# Redesigning a minibinder for riboflavin kinase

The target is riboflavin kinase from an Actinomycetes bacterium.

Target sequence: MSNGLAEPIVSFLITGVVERGDQRGRTLGMPTANVAVARHAAFPDEGVYAGVVTLADRSRHCAAVSIGRRPTFYAEGFELCEAHLLDFEGDLYGQQIEVLLTHHLRGQTRFDGIDDLIQQMRDDCDLARRSVNIDFDADIE

Starting binder: EKKFDPSELPNPNSPEFKEYLSKITEEDLEVEFEEVDGIAFGYLLAKKGGKKPVLIIAVYSPNKKDLDKEYYKKKLKDLAKKYILKEKQ

Folding the sequences together gives this model.
Amino acid sequence: MSNGLAEPIVSFLITGVVERGDQRGRTLGMPTANVAVARHAAFPDEGVYAGVVTLADRSRHCAAVSIGRRPTFYAEGFELCEAHLLDFEGDLYGQQIEVLLTHHLRGQTRFDGIDDLIQQMRDDCDLARRSVNIDFDADIE
Amino acid sequence: EKKFDPSELPNPNSPEFKEYLSKITEEDLEVEFEEVDGIAFGYLLAKKGGKKPVLIIAVYSPNKKDLDKEYYKKKLKDLAKKYILKEKQ
């Protein structure tokens, strides 16, 4: 039965070093961890997902994760895994992290203005909070 | 030789797949690693009763050629215990 929760997916674990992004998430008040990912048919389709990010200090955070936006400076064949950590403050640049994707939220959307983008990001985070069971999904060690 | 093939990913909500998974034990799981063009992949496969292996969980590390195989072998099995396998007594 649908109750507004996202659909579970086969779990994907992405690991990598956080790269400095375009700071748009920072400007919007949400810390962002950006990891380049190779485009591969087995990787999750482009879209927005919910999941759990594990930081180098082993702390775990619910996240809304965007797959597929590609800055022009990325090498051909790579896309952006952009994780917006909920309830976290700080700069993650240069840190090795793990991103576990657990739910699909939506496909990618284009926006005409920053207000629509901000509202969609807030909606994504709200859905991610409702979809991820942080105690269950974060206990993967 | 098995290659990572996304078209073989199961529908996780199908009753047939859920029934298949209910019969899987840790002994039925295998972890495979491969490297293609400097990109490392790890994935967990389940086999039971002569059925084709299916990918359950994958790890991807584009920033490291030499994926820590022992670490991710354990990590993938731990994820399978959490999301795939029923807890055993």

Every structure and binding effect described here is computed rather than measured.

## 1. Asn63 and Lys64

The first candidate has tyrosine in place of Asn63 and leucine in place of Lys64. In this binder loop, Asn63 hydrogen-bonds to the backbone of target Val17, while Lys64 has no lasting partner. Does the candidate gain or lose affinity?

Prediction: Neither. The starting design remains the incumbent, the best so far.

Neither new side chain settles against the target. The binder shifts, and contacts gained near target Ile9 to Ser11 may offset the lost bond.

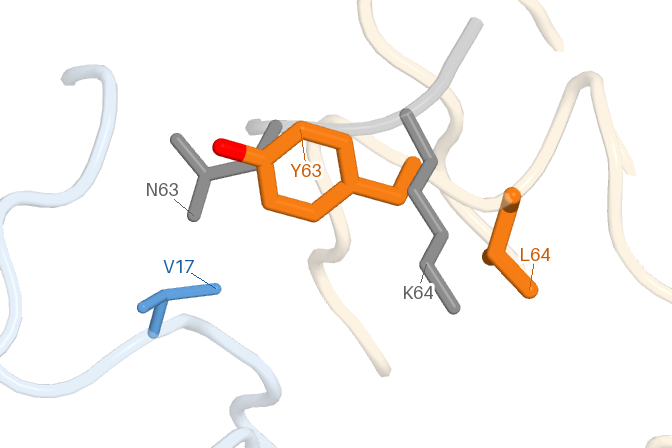
Tyrosine and leucine replace Asn63 and Lys64 near target Val17, with the old binder overlaid on the new pose, old side chains gray, new ones orange and target residues blue. Throughout, dashed lines are the polar contacts of just the one model drawn; only those that persist from model to model count as bonds in the text.

## 2. Leu9 and Phe41

Binder loop residue Leu9 grazes target Ala42, and Phe41, on the binder's second strand, rests against target His40. Does phenylalanine in place of Leu9, with tyrosine in place of Phe41, compromise binding?

Prediction: No, binding is about the same, and the incumbent stays.

Phe9 remains peripheral. Tyr41 keeps target His40 and adds Phe43, suggesting that either aromatic ring suits position 41.

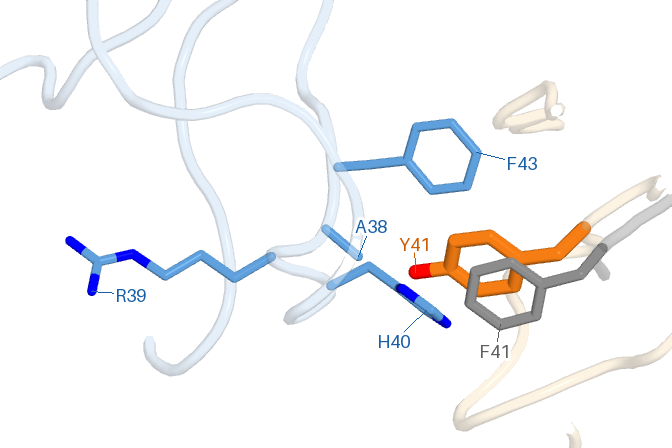
Tyrosine replaces Phe41 beside target His40 and Phe43.

## 3. Phe41 and Ile57

Tyrosine in place of Phe41, the neighbor of target His40, now comes with tryptophan in place of Ile57, a third-strand residue skimming target Val10 and Ser11. How does this candidate bind compared with the incumbent?

Prediction: More weakly.

The binder cannot be placed reliably. Since Tyr41 is tolerated in candidate 2, the bulky tryptophan is the likelier cause.

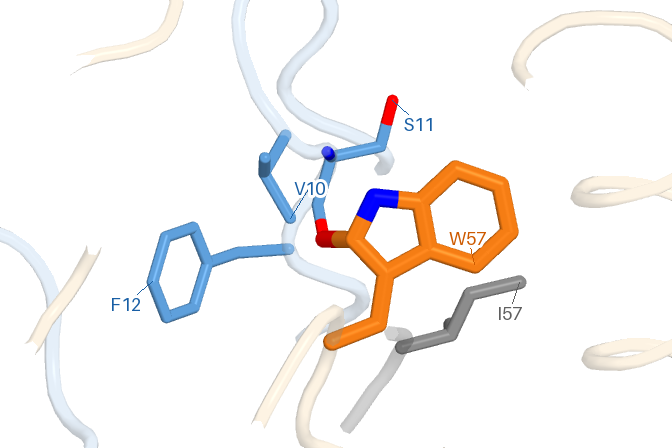
Tryptophan replaces Ile57 near target Val10, Ser11 and Phe12.

## 4. Val59 and Tyr83

The binder's Val59 lies against target Leu13. Its Tyr83, on the second helix, touches target Phe136 and hydrogen-bonds to Asp137. Is binding lower or higher with leucine in place of Val59 and tryptophan in place of Tyr83?

Prediction: Essentially the same, so neither is kept.

Leu59 reaches target Leu13 and Thr15, while Trp83 trades the old partners for a hydrogen bond to target Ser11. Gains and losses plausibly cancel.

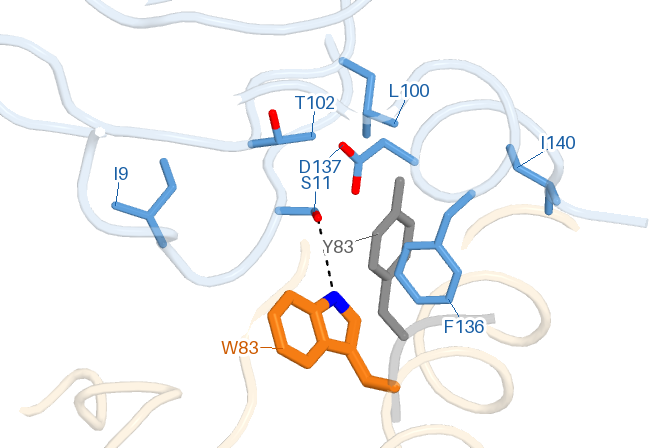
Tryptophan replaces Tyr83, shown with target Ser11, Phe136 and Asp137.

## 5. Ile56, Ile57 and Ala58

Binder Ile56 and Ile57 brush target Val10, while binder Ala58 meets target Phe12 and pairs with the backbone of Leu13. Does binding survive valine in place of Ile56 and lysines in place of Ile57 and Ala58?

Prediction: It weakens.

No dependable arrangement emerges. Burying two charges near hydrophobic target residues could be costly, though the valine may also contribute.

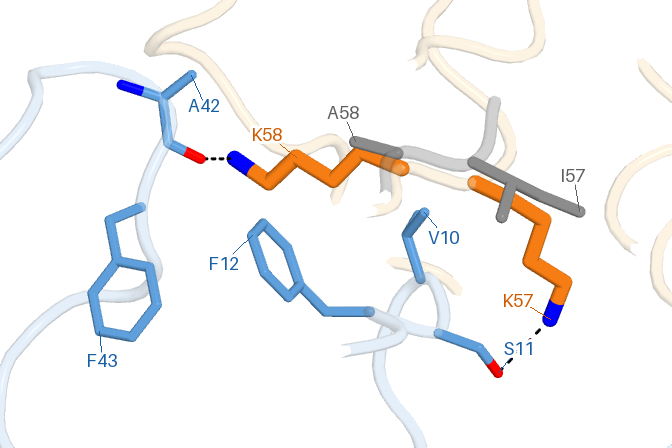
Lysines replace Ile57 and Ala58 near target Val10, Phe12 and Phe43.

## 6. Asp78

Asp78, on the binder's second helix, just reaches target Ile140 and Glu141. Does tyrosine in place of Asp78 gain or lose affinity?

Prediction: It gains affinity, making this the new incumbent.

Tyr78 lies along target Asp139, Ile140 and Glu141, hydrogen-bonding to Asp139, and binder Lys75 gains bonds to the backbone there. Removing a negative charge beside this acidic tail probably helps, as may the ring's broad surface.

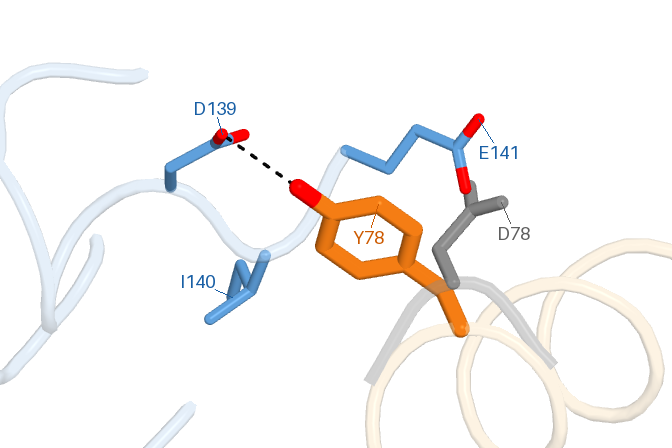
Tyrosine replaces Asp78 beside target Asp139, Ile140 and Glu141.

## 7. Leu55 and Tyr72

Binder Leu55 lightly touches target Ser11 and Ala42. Tyr72, on the second helix, covers target Leu13 and hydrogen-bonds to Thr15 and Glu98. Does methionine in place of Leu55, with isoleucine in place of Tyr72, compromise binding?

Prediction: Yes, binding suffers.

The binder's position becomes uncertain. Isoleucine cannot supply tyrosine's hydrogen bonds, a plausible explanation, although neither substitution is tested alone.

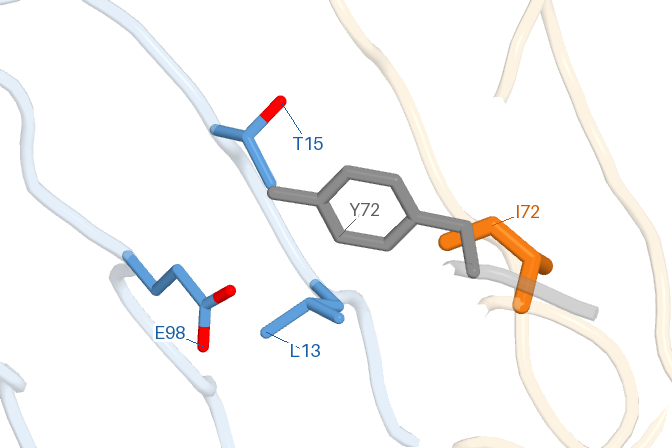
Isoleucine replaces Tyr72 near target Leu13, Thr15 and Glu98.

## 8. Pro62, Leu67 and Leu79

This candidate has leucine in place of Pro62, isoleucine in place of Leu67 and asparagine in place of Leu79. Loop residues Pro62 and Leu67 respectively meet target Ala36 and graze Thr15, while helical Leu79 nestles against target Leu13, Leu100 and Ile140. How does it bind relative to the incumbent?

Prediction: Less tightly.

There is no trustworthy structure to inspect. Polar asparagine seems ill suited to those hydrophobic partners, and losing proline may loosen the loop.

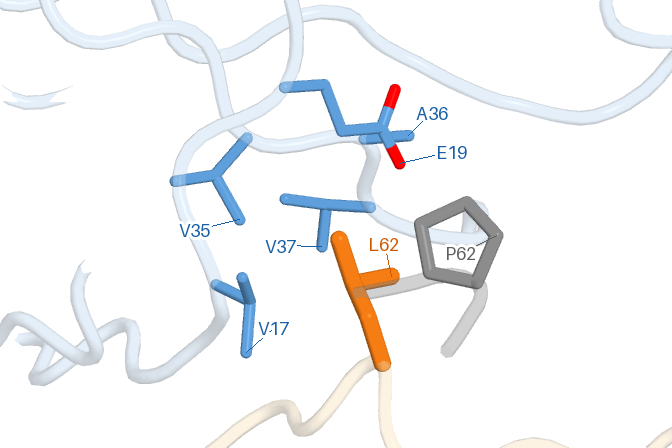
Leucine replaces Pro62 near target Val35, Ala36 and Val37.

## 9. Leu55 and Leu79

Binder Leu55 skims target Ser11 and Ala42, and binder Leu79 occupies the patch around target Leu13 and Leu100. Is binding lower or higher with tryptophan in place of Leu55 and glutamine in place of Leu79?

Prediction: Lower.

The complex is again unresolved. A second setback with an amide at position 79 suggests that the patch prefers hydrocarbon, though both candidates carry other substitutions.

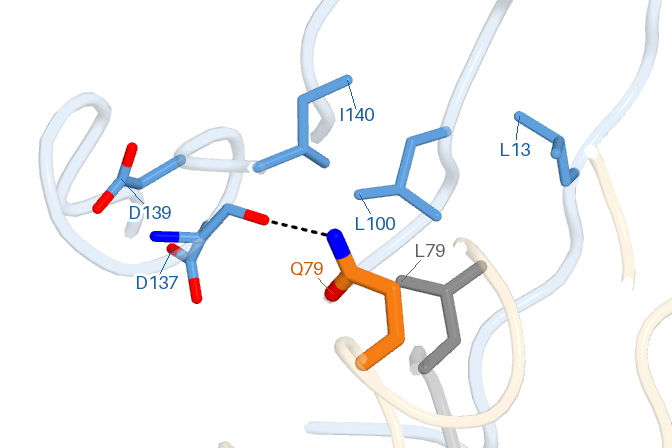
Glutamine replaces Leu79 near target Leu13, Leu100 and Ile140.

## 10. Leu9, Ile57 and Ala58

In the incumbent, Leu9 and Ile57 both contact target Ala42. Ile57 now pairs with the backbone of target Leu13, which Ala58 only brushes. Does binding survive histidine in place of Leu9, valine in place of Ile57 and leucine in place of Ala58?

Prediction: Yes, and it improves. All three carry forward.

The binder shifts, bringing His9 to target Val10 and Leu58 to target Leu13. Val57 touches target Phe12 and makes backbone hydrogen bonds with Ser11 and Leu13, while binder Leu55 also pairs with Ser11. Longer strand pairing may explain the trio's benefit.

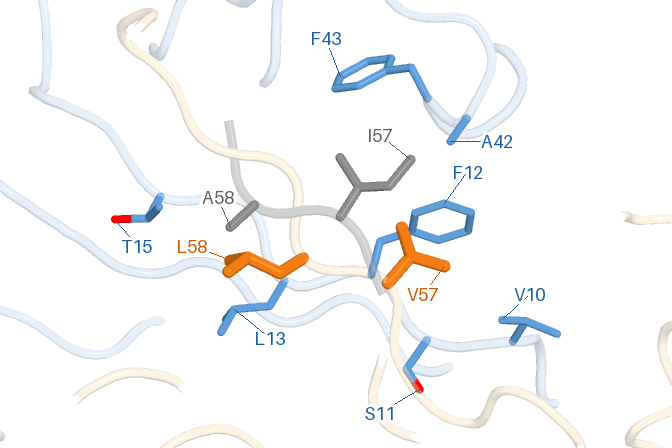
Valine and leucine replace Ile57 and Ala58 along target Ser11, Phe12 and Leu13.

## 11. Leu58

The binder's new Leu58 leans on target Leu13. Does tyrosine in place of Leu58 gain or lose affinity?

Prediction: It loses affinity.

Tyr58 is well connected, touching target Phe12, Ile14 and Phe43 and pairing with the backbone of Leu13 and Thr15. But the binder moves, and its Leu55 loses the backbone bond to target Ser11. Accommodating the ring seems to pull the strands into a less favorable alignment.

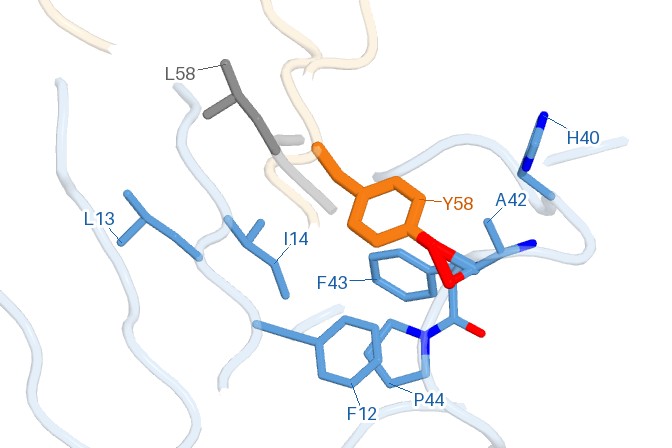
Tyrosine replaces Leu58 near target Phe12, Leu13 and Phe43, with the old binder overlaid on the new pose.

## 12. Phe41 and Leu79

Binder Phe41 contacts target His40, and binder Leu79 contacts target Leu13 and Leu100. Does tyrosine in place of Phe41, with phenylalanine in place of Leu79, compromise binding?

Prediction: Yes, it does.

Both positions keep their partners, so the contacts do not explain the result. Given the earlier tolerance of Tyr41, a poorer fit for Phe79 is one possibility.

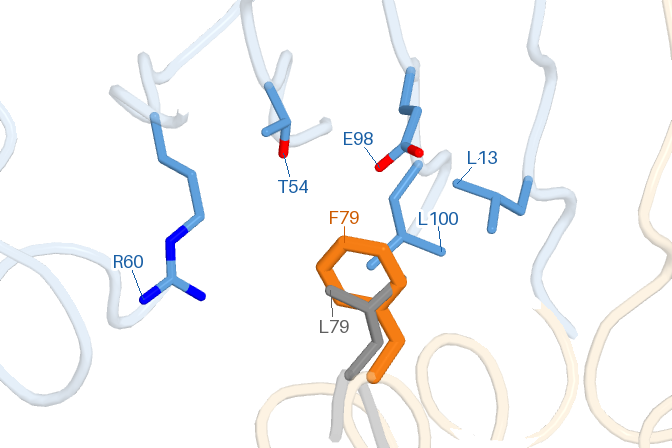
Phenylalanine replaces Leu79 beside target Leu13 and Leu100.

## 13. Pro12 and Ile56

Pro12, in a binder loop, sits against target Pro8 and Ile9. Binder Ile56 now engages target Ser11, Phe12 and Leu100. With methionine in place of Pro12 and valine in place of Ile56, how does binding compare with the incumbent's?

Prediction: It is far weaker.

Met12 meets target Val10, Val56 scarcely reaches the target, and binder residues 55 and 57 lose their backbone bonds to target Ser11. Together, the substitutions appear to unzip part of the strand pairing.

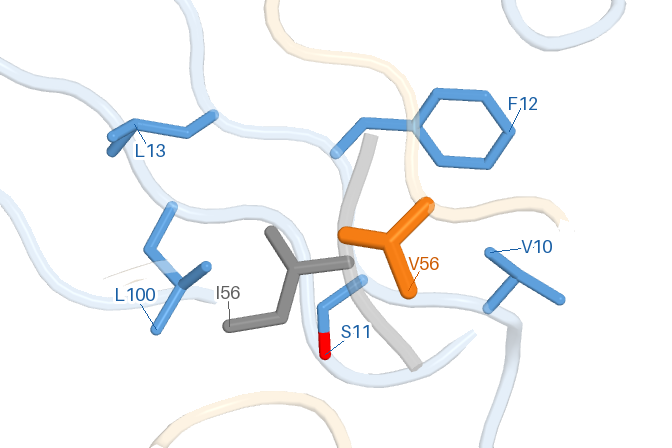
Valine replaces Ile56 near target Ser11, Phe12 and Leu100.

## 14. Tyr71 and Tyr83

On the binder's second helix, Tyr71 hydrogen-bonds to target Glu98, while Tyr83 now lies against target Val52 and Leu100 and bonds to Arg60. Is binding lower or higher with asparagine in place of each tyrosine?

Prediction: Much lower.

No convincing complex results. Asparagine can form hydrogen bonds, but probably lacks the reach and nonpolar surface needed at one or both sites.

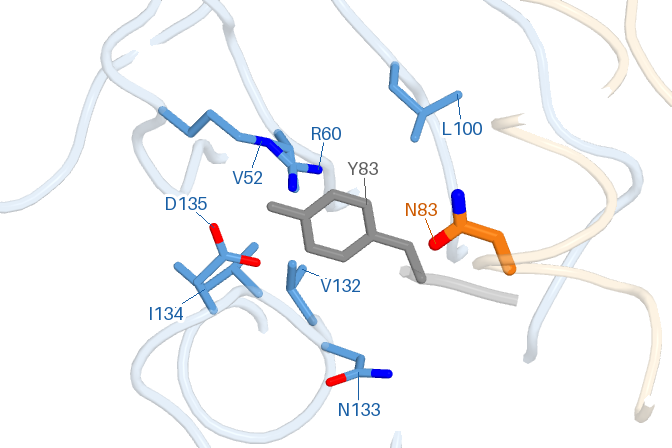
Asparagine replaces Tyr83 near target Val52, Arg60 and Leu100.

## 15. Phe41 and Val59

Binder Phe41 adjoins target His40. Binder Val59 pairs with the backbone of target Leu13 and Thr15 and touches Val37 and Phe43. Does binding survive tyrosine in place of Phe41 and isoleucine in place of Val59?

Prediction: Yes, and it strengthens. Both join the incumbent.

Tyr41 keeps its partner and Ile59 keeps the backbone bonds, so the contacts reveal no obvious gain. Isoleucine preserves valine's strand-friendly branching while adding nonpolar surface, which might help.

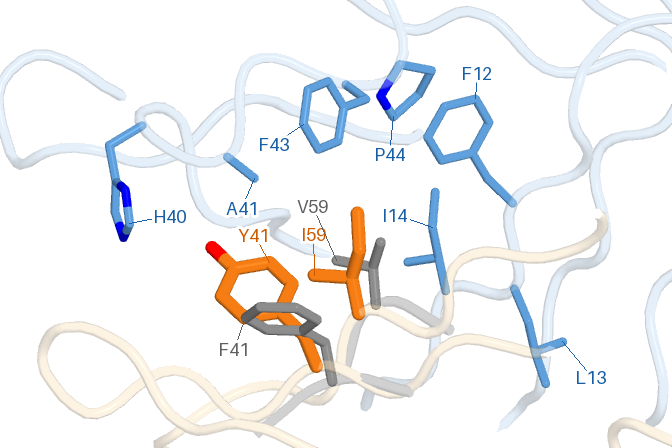
Isoleucine and tyrosine replace Val59 and Phe41 near target Leu13, His40 and Phe43.

## 16. Pro12 and Tyr60

Binder Pro12 meets target Pro8 and Ile9, while Tyr60, at the end of the third strand, rests on target Thr15. Does isoleucine in place of Pro12, with proline in place of Tyr60, gain or lose affinity?

Prediction: It gains affinity, and both are kept.

Each new residue makes only glancing contact. The binder repositions, however: its Phe17 meets target Val10, its Pro53 meets target Pro8, and its Val54 bonds to that proline's backbone. The benefit is probably indirect, through extended strand pairing.

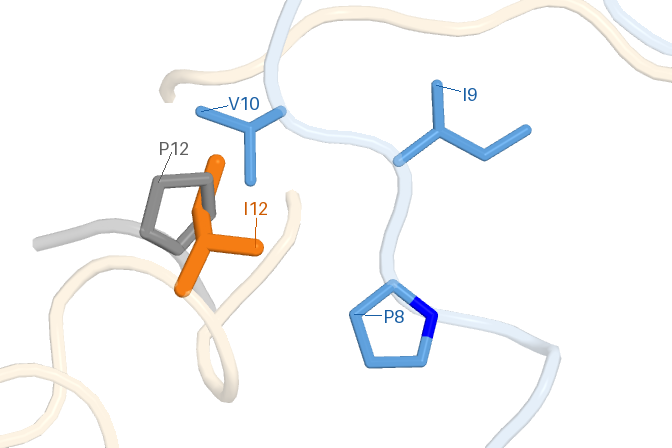
Isoleucine replaces Pro12 near target Pro8, Ile9 and Val10.

## 17. Gly50 and Lys75

Binder loop residue Gly50 has no regular partner, whereas helical Lys75 forms a salt bridge with target Glu98, close to the target's positively charged Arg58. Does glutamate in place of Gly50, with threonine in place of Lys75, compromise binding?

Prediction: Yes, severely.

Glu50 finds no partner, Thr75 cannot keep the salt bridge, and the binder shifts, breaking Val54's backbone bonds to target Pro8 and Val10. Losing the bridge may outweigh any relief from repulsion, though Glu50 could share the blame.

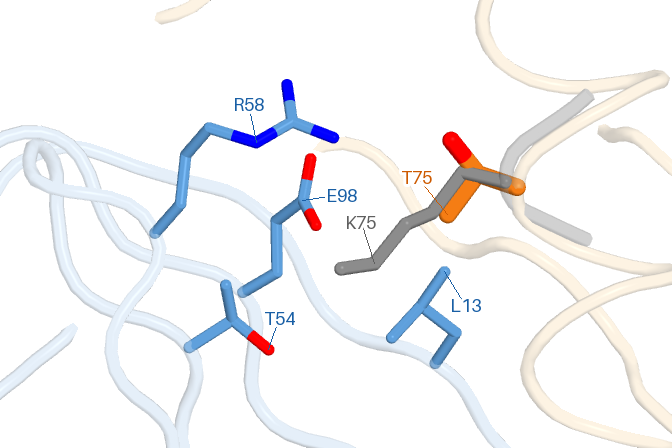
Threonine replaces Lys75 near target Arg58 and Glu98.

## 18. Ile56, Pro60 and Glu87

Here the binder has tryptophan in place of Ile56, arginine in place of Pro60 and leucine in place of Glu87. Ile56 spans target Ser11 to Leu13, Pro60 grazes target Thr15, and Glu87 makes no persistent contact. How does this candidate bind compared with the incumbent?

Prediction: Far more weakly.

Trp56 retains only target Ser11, Arg60 meets target Thr15, and Leu87 stays unengaged. The binder shifts and loses contacts with target Pro8, perhaps because tryptophan crowds the paired strands.

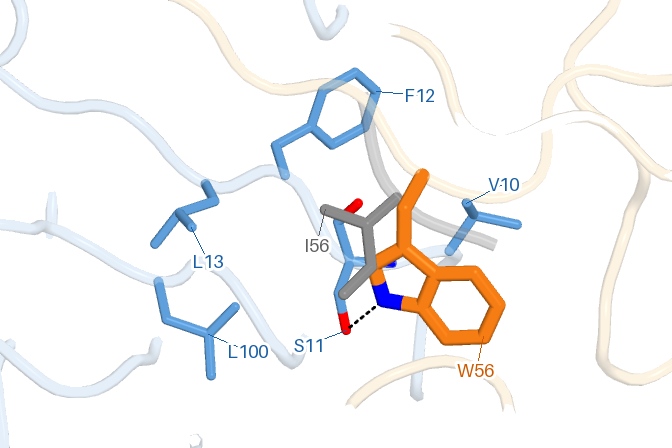
Tryptophan replaces Ile56 beside target Ser11, Phe12 and Leu13.

## 19. Lys23, Lys51 and Glu87

The binder's helical Lys23 and Glu87 lack stable target partners, and its loop residue Lys51 only brushes target Leu5. Is binding lower or higher with arginine in place of Lys23, serine in place of Lys51 and proline in place of Glu87?

Prediction: Essentially unchanged, and the incumbent stays.

None of the replacements engages the target consistently, which probably explains the indifference.

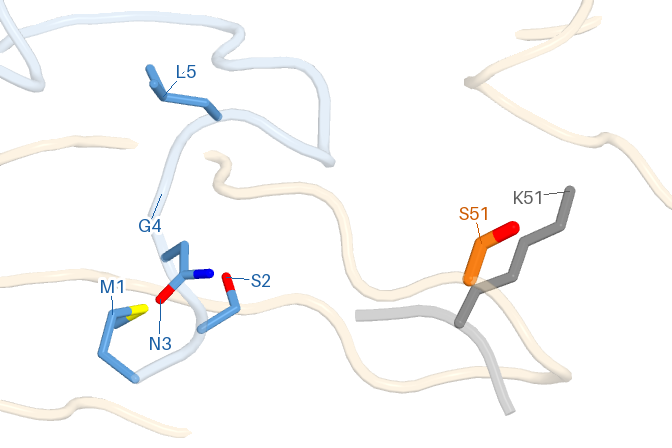
Serine replaces Lys51 near target Met1 through Leu5.

## The resulting design

Candidate 16 is the overall best, predicted to bind far better than the start and with a confidently modelled interface. It carries His9, Ile12, Tyr41, Val57, Leu58, Ile59, Pro60 and Tyr78.

Final binder: EKKFDPSEHPNINSPEFKEYLSKITEEDLEVEFEEVDGIAYGYLLAKKGGKKPVLIVLIPSPNKKDLDKEYYKKKLKYLAKKYILKEKQ

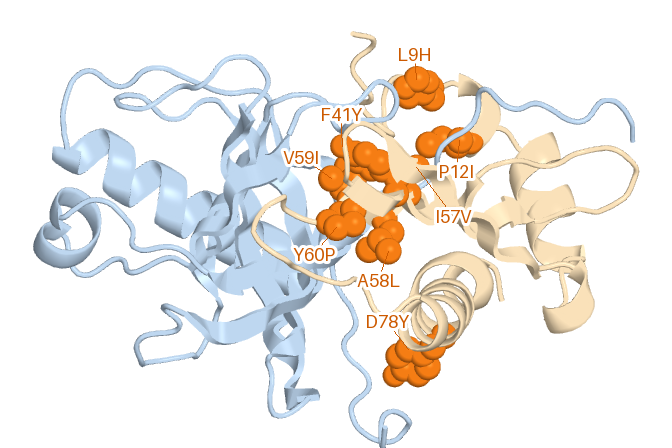
The final complex shows the target in pale blue, the binder in pale orange and side chains that differ from the start as orange spheres.

## What this target wants

The predictions favor a binder that pairs a long strand with the target's backbone. Binder residues 54 to 61 run along target Pro8 to Thr15, with medium-sized aliphatic side chains at the center: Ile56, Val57, Leu58 and Ile59.

They also favor a helix covering the neighboring surface. Binder Leu79 suits target Leu13 and Leu100, while binder Tyr71, Tyr72 and Lys75 offer hydrogen bonds and a positive charge to target Glu98. Binder Tyr83 lays a ring against target Val52 and Leu100. Tyrosine outperforms aspartate at binder position 78, although its modelled partner changes from the target's acidic tail to Arg60. Away from the helix, either phenylalanine or tyrosine at binder position 41 suits target His40.

The predictions argue most directly against tyrosine at binder position 58, where extra local contacts come with altered strand pairing. More tentatively, because these substitutions come in combinations, they disfavor tryptophan or valine at 56, tryptophan at 57, lysines in the middle of the strand, amides or phenylalanine at 79, and smaller residues at 71, 72, 75 and 83.